# Tuning a minibinder against a nucleotidyl transferase domain protein

The target, a polymerase nucleotidyl transferase domain-containing protein from Oceanospirillaceae: MTEDRLMLTLIEHNRSRIIDACQQFQVQRLSLFGSAATDQFNEQASDIDLLVEFNAQLKPTEYSACYFGLLSHLEVLLDRDIDLLTRSSLKNPYLKASIESTQQVLFDAA

The starting binder, 66 residues long: SEREAIEVMESMYEHAMEYARRRGLTAEQAKAILRKFFRRFEPDVLELIPREKFERRKRELEARIQ

The site centers on a helical stretch of the target, running from P60 and T61 past Y67, F68 and L71 to E75. Beside it lie the target's loop residue D81 and strand residues D83 to L85. The binder meets this surface with two helices.

Every structure and binding effect here is computed, and none is measured. Each mutant carries replacements in the binder and is compared with the baseline, the best design up to that point.

## 1. A16->G and D44->E

Problem: A16 rests on target F68, and D44 hydrogen-bonds to target S88. Do A16->G and D44->E do anything to binding?

Solution: Yes, they greatly strengthen predicted binding, and this mutant becomes the baseline. G16 makes no steady contact, while E44 keeps the S88 bond and reaches target Y63. The binder shifts, bringing its H15 against target L71. Losing a methyl group may let the helix settle differently, or the longer acid may fit better, but neither replacement is tested alone.

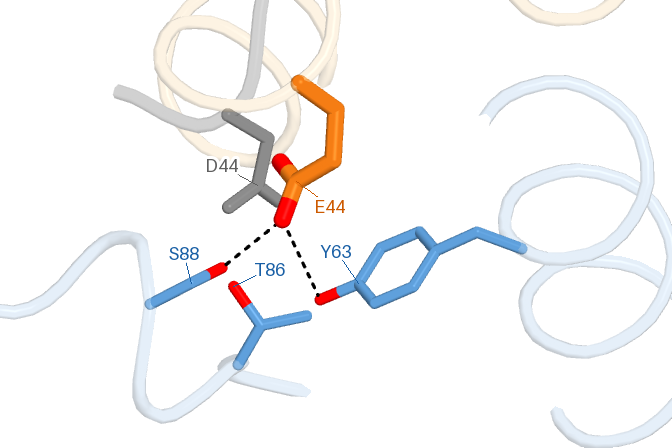
D44->E near target Y63, T86 and S88, with the old side chain gray, the new one orange and target residues blue. Here and below, any dashes link polar atoms that lie close in one sampled model; the description keeps to bonds found in a majority of the models.

## 2. H15->I and Y19->R

Problem: H15 touches target F68, L71 and S72, while Y19 touches target E75 and hydrogen-bonds to D81. Do H15->I and Y19->R weaken or strengthen the grip?

Solution: They weaken the predicted grip sharply, so the baseline stays. R19 forms salt bridges with both acids, but I15 keeps only F68, and binder F37 loses target Y67. The new charge pairs may not make up for the poorer packing.

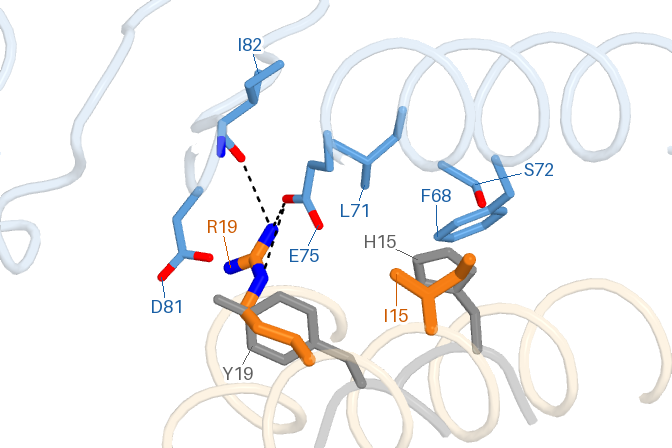
H15->I and Y19->R beside target F68, L71, E75 and D81.

## 3. E4->D and E47->F

Problem: E4 lies against target T61, and E47 just grazes target P60. With E4->D and E47->F, would you call the binder stronger or weaker?

Solution: Weaker, by prediction, and both are dropped. Neither new residue holds a steady contact. Some polar links appear elsewhere, but binder V8 loses target S64 and binder H15 loses target L71, which may cost more.

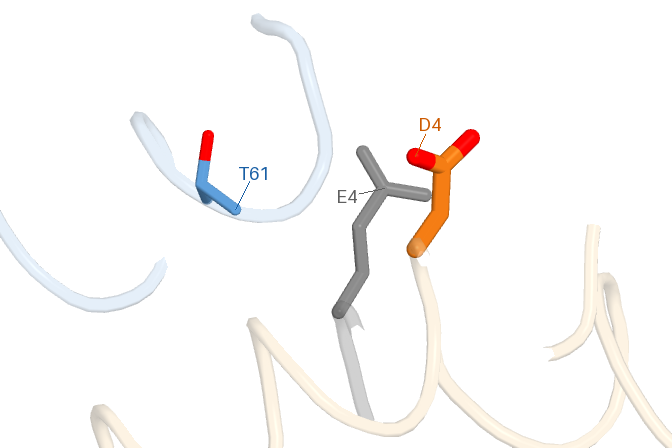
E4->D next to target T61.

## 4. H15->Y

Problem: H15, in the first helix, sits against target F68, L71 and S72. Does H15->Y change binding at all?

Solution: Yes, it strengthens modelled binding and joins the baseline. Y15 still covers F68 and L71, and adds a hydrogen bond to target E75. Tyrosine seems suited to this border, with a ring for the hydrophobic patch and a hydroxyl for the acid beside it.

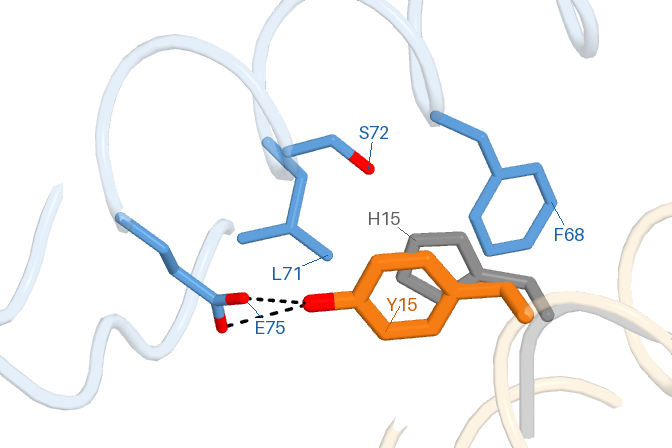
H15->Y among target F68, L71, S72 and E75.

## 5. F37->R

Problem: F37, in the second helix, nestles against target Y67, F68 and L71. Does F37->R loosen or tighten the binder's hold?

Solution: It loosens the predicted hold severely and is discarded. The binder can no longer be placed reliably on the target. The likely cause is a charge sitting where a nonpolar ring met three largely nonpolar side chains.

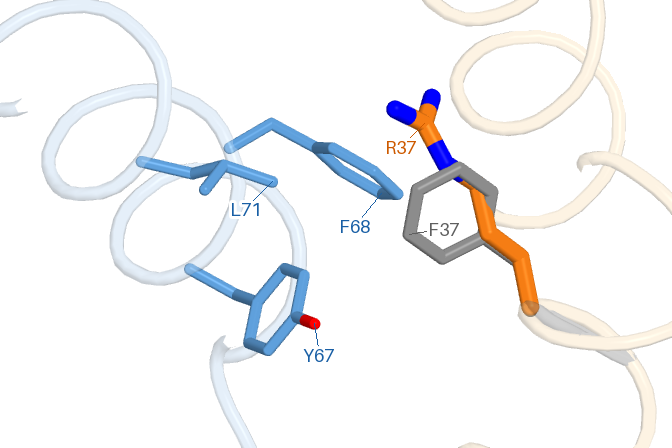
F37->R laid onto the earlier pose, with target Y67, F68 and L71.

## 6. Y15->A and F41->Y

Problem: Y15 contacts target F68, L71 and E75, and F41 contacts target Y63, S64, Y67 and F68. Would Y15->A with F41->Y make a stronger or weaker binder?

Solution: A far weaker one is predicted, with no dependable binding position, and the baseline stands. Alanine removes a ring and its hydrogen bond, while tyrosine adds a hydroxyl in closely packed surroundings. Either could be responsible.

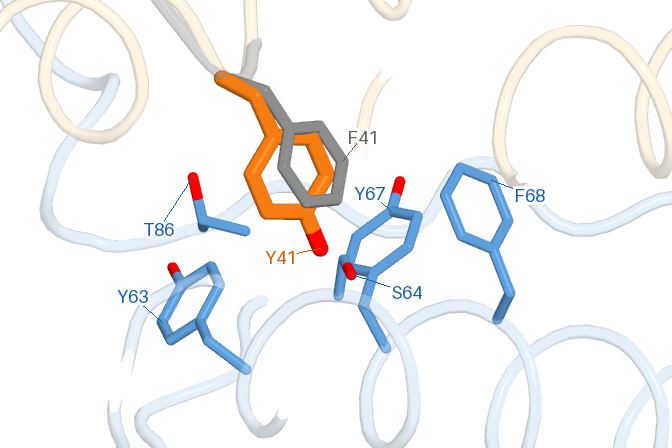
F41->Y laid onto the earlier pose, with target Y63, S64, Y67 and F68.

## 7. E4->R and E7->K

Problem: E4 and E7, near the start of the first helix, both touch target T61. Do E4->R and E7->K affect binding?

Solution: Yes, predicted binding falls steeply and the placement becomes uncertain, so neither is kept. Two negative charges turn positive near target K59, which may repel them. Positive charges also tend to be less favorable at the start of a helix.

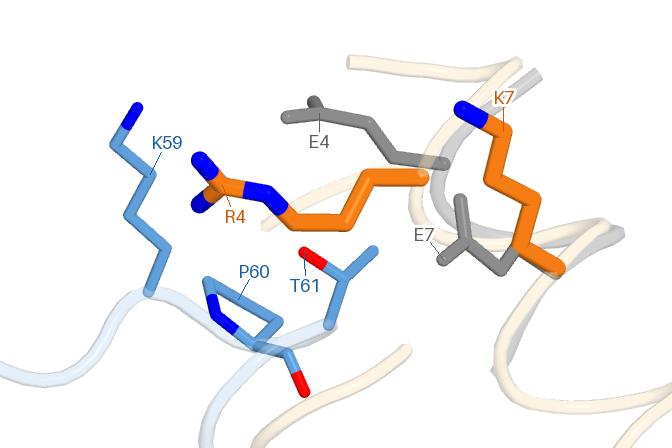
E4->R and E7->K laid onto the earlier pose, near target K59, P60 and T61.

## 8. S11->F

Problem: The small S11 touches target F68. Does S11->F weaken or strengthen the grip?

Solution: It weakens the computed grip greatly and is left behind. F11 still touches F68, but binder E7 loses target T61 and binder R40 loses its hydrogen bond to target Y67. The ring probably crowds a spot with little room to spare.

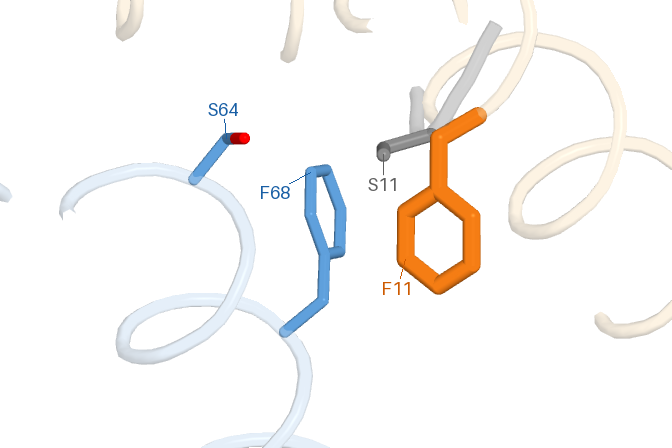
S11->F beside target S64 and F68.

## 9. V8->R

Problem: V8 fits against target P60, T61 and S64. After V8->R, is the binder stronger or weaker?

Solution: Weaker in the model, so valine stays. R8 keeps only P60, and the binder shifts. Binder S11 gains hydrogen bonds but leaves target F68, while binder E4 and E7 both leave target T61. A compact nonpolar side chain appears to seat this end better than a long charged one.

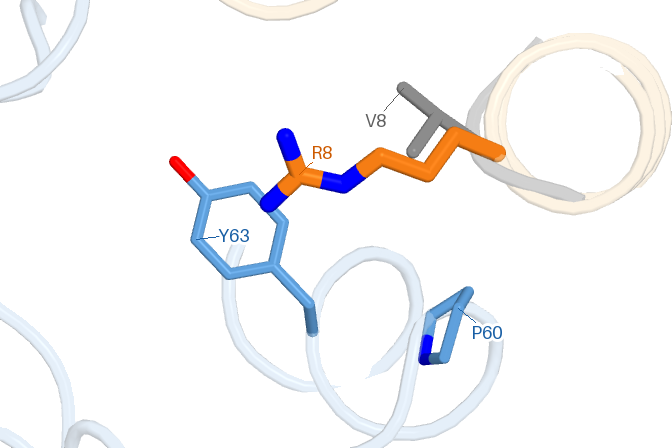
V8->R near target P60 and Y63, with the old binder laid onto the new pose.

## 10. E4->Y and F37->Y

Problem: E4 touches target T61, and F37 touches target Y67, F68 and L71. Do E4->Y and F37->Y make any difference to binding?

Solution: Yes, they weaken predicted binding a great deal, and the baseline holds. Y37 keeps all three partners, and Y4 moves to target P60 and Y63, while binder E7 and V8 lose target T61. That rearrangement or a poorly accommodated hydroxyl at 37 could be the cost.

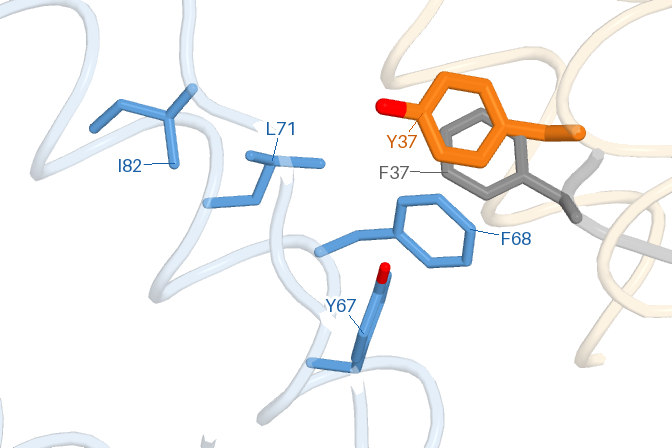
F37->Y among target Y67, F68, L71 and I82.

## 11. Y19->R and F37->R

Problem: Y19 hydrogen-bonds to target D81, and F37 covers target Y67, F68 and L71. Do Y19->R and F37->R together tighten or loosen the hold?

Solution: They loosen the predicted hold drastically, leaving no trustworthy arrangement, and are discarded. F37->R does this alone, so we learn little about position 19, except that arginine there brings no rescue.

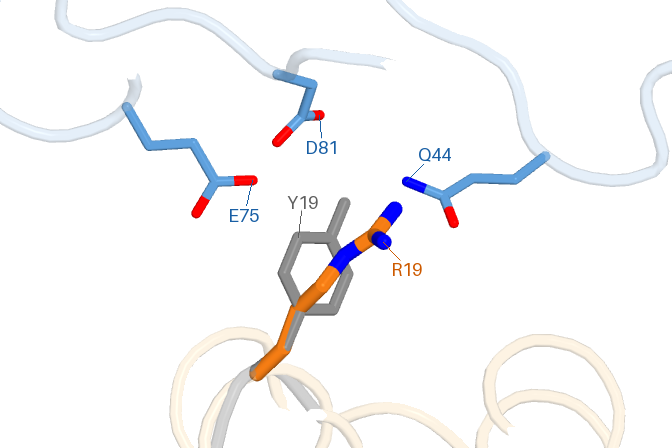
Y19->R laid onto the earlier pose, near target Q44, E75 and D81.

## 12. E4->T and Y15->D

Problem: E4 rests on target T61, while Y15 lies on target F68 and L71 and bonds to E75. With E4->T and Y15->D, would you expect a stronger or weaker binder?

Solution: Neither; predicted binding is comparable, and the baseline is unchanged. T4 touches target P60, and D15 hydrogen-bonds to target S64 while still touching F68. Binder M12 picks up S64 and binder Y19 picks up F68, which may offset the missing ring.

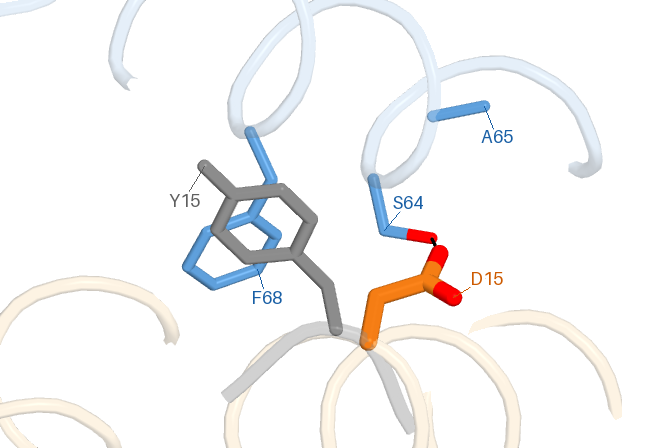
Y15->D near target S64, A65 and F68, with the old binder laid onto the new pose.

## 13. E4->D and Y19->K

Problem: E4 contacts target T61, and Y19 hydrogen-bonds to target D81. Do E4->D and Y19->K do anything to binding?

Solution: Yes, they strengthen predicted binding, and both enter the baseline. D4 keeps T61, and K19 forms salt bridges with target E75 and D81. Binder R22 gains target V76, although binder R40 loses some packing. A positive charge between two acids is a plausible source of the gain, but this pair cannot separate the contributions.

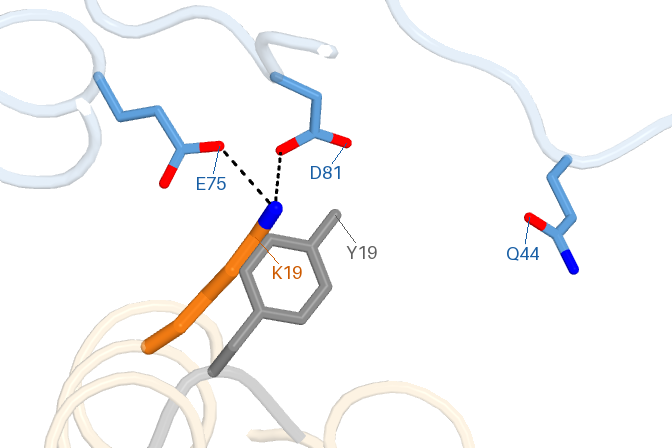
Y19->K near target Q44, E75 and D81.

## 14. E7->Q and L48->W

Problem: E7 touches target T61, and L48, in the second helix, touches target P60. Do E7->Q and L48->W weaken or strengthen the grip?

Solution: They weaken the modelled grip and are not kept. Both new residues retain their partners, while binder V8 loses T61 and binder D4 gains P60. These small contact changes offer no clear explanation.

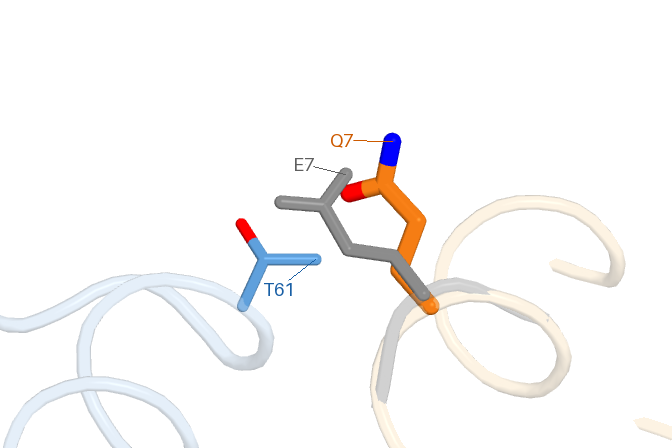
E7->Q next to target T61.

## 15. R23->Y and F37->V

Problem: R23 forms a salt bridge with target D81, and F37 spans target Y67, F68 and L71. Would R23->Y with F37->V give a stronger or weaker binder?

Solution: Much weaker, as computed, so the baseline stays. Y23 only brushes target E75 and D79, and V37 reaches F68 alone. Binder R22 and E44 also lose their links to target E75 and S88, respectively. Both the lost charge pairing and the thinner hydrophobic cover probably matter.

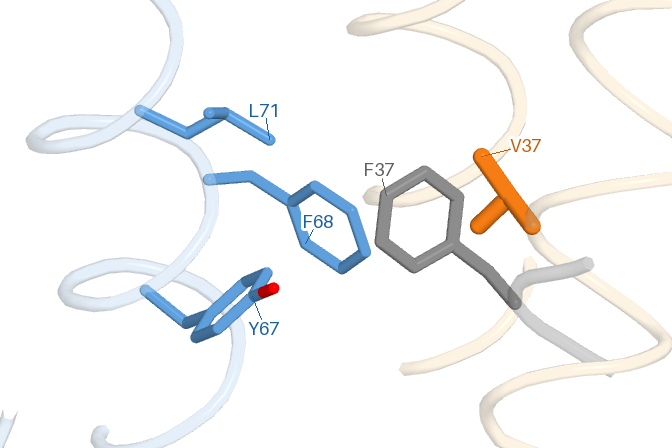
F37->V facing target Y67, F68 and L71.

## 16. Y15->F and K19->R

Problem: Y15 touches target F68, L71 and S72 and hydrogen-bonds to E75, while K19 bridges target E75 and D81. Do Y15->F and K19->R alter binding?

Solution: Yes, they weaken predicted binding, and both are dropped. F15 keeps the ring contacts but has no hydroxyl for E75. R19 keeps E75 but trades D81 for a hydrogen bond to the backbone of target I82. Either lost link could contribute.

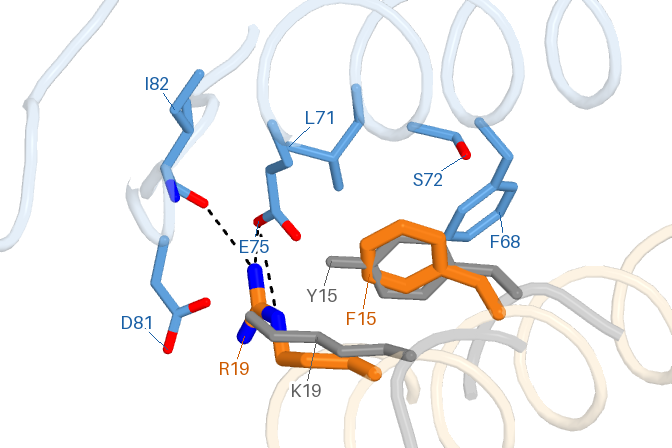
Y15->F and K19->R among target F68, L71, E75, D81 and I82.

## 17. K19->R

Problem: K19 pairs with both target E75 and D81. Does K19->R alone loosen or tighten the hold?

Solution: It loosens the predicted hold greatly, so lysine stays. R19 again swaps D81 for the I82 backbone, and binder R22 loses target V76. Arginine reaches both acids in mutant 2, but in this setting its broader tip seems to fit less well. The loss exceeds that of mutant 16, so Y15->F cannot be assumed harmful.

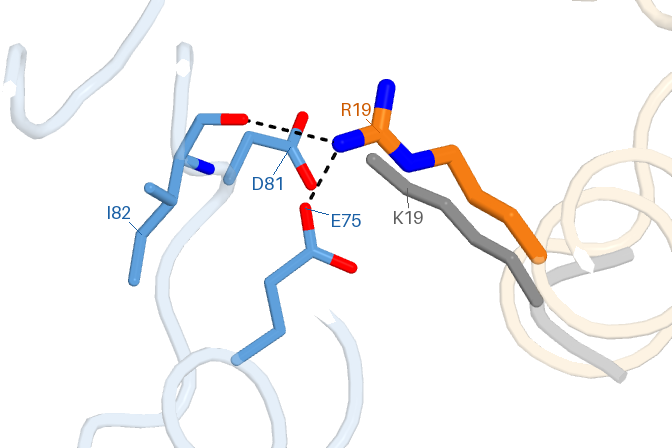
K19->R near target E75, D81 and I82.

## 18. Y15->H and F37->L

Problem: Y15 contacts target F68, L71, S72 and E75, and F37 contacts target Y67, F68 and L71. With Y15->H and F37->L, is the result stronger or weaker?

Solution: Far weaker by prediction, and neither is adopted. H15 hydrogen-bonds to S72 instead of E75, and L37 keeps only F68. Histidine already trails tyrosine in mutant 4, and leucine's shorter reach probably adds to the loss.

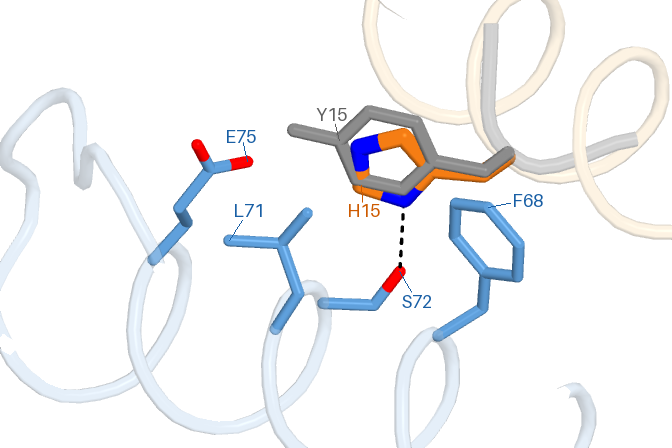
Y15->H among target F68, L71, S72 and E75.

## What this target wants

The best design is mutant 13, which carries E4->D, H15->Y, A16->G, Y19->K and D44->E and is predicted to bind far better than the starting design.

Its sequence: SERDAIEVMESMYEYGMEKARRRGLTAEQAKAILRKFFRRFEPEVLELIPREKFERRKRELEARIQ

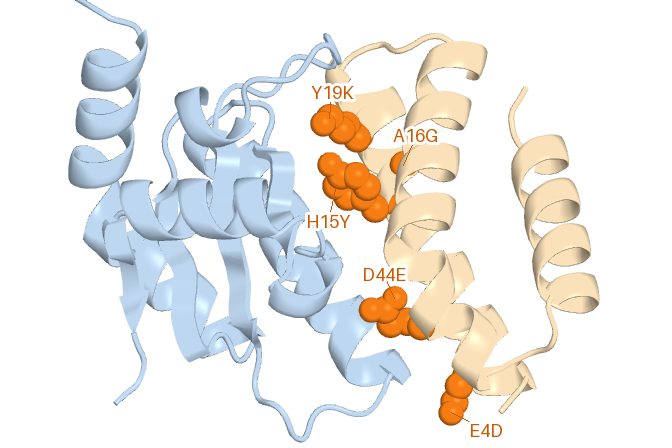
The final complex, with the target pale blue, the binder pale orange and side chains that differ from the start as orange spheres.

The predictions favor aromatic cover over target Y67, F68 and L71, supplied by binder F37, F41 and Y15. Every mutant that replaces F37 fares much worse, although only arginine is tested alone. At 15, tyrosine beats histidine and reaches target E75, though aspartate paired with T4 performs comparably.

Around the target's acids, the predictions favor positive side chains. Binder K19 bridges E75 and D81, and arginine is a poor substitute. Binder R22, R23 and R40 pair with target E75, D81 and D83, respectively. Binder G16 and E44 are favored as a pair, with E44 bonding to target S88.

Toward target P60 to F68, the models prefer compact V8 and small S11 in the binder, with acidic D4 and E7 beside target T61. They argue against bulk at 11, arginine at 8 or 37, and making positions 4 and 7 both positive.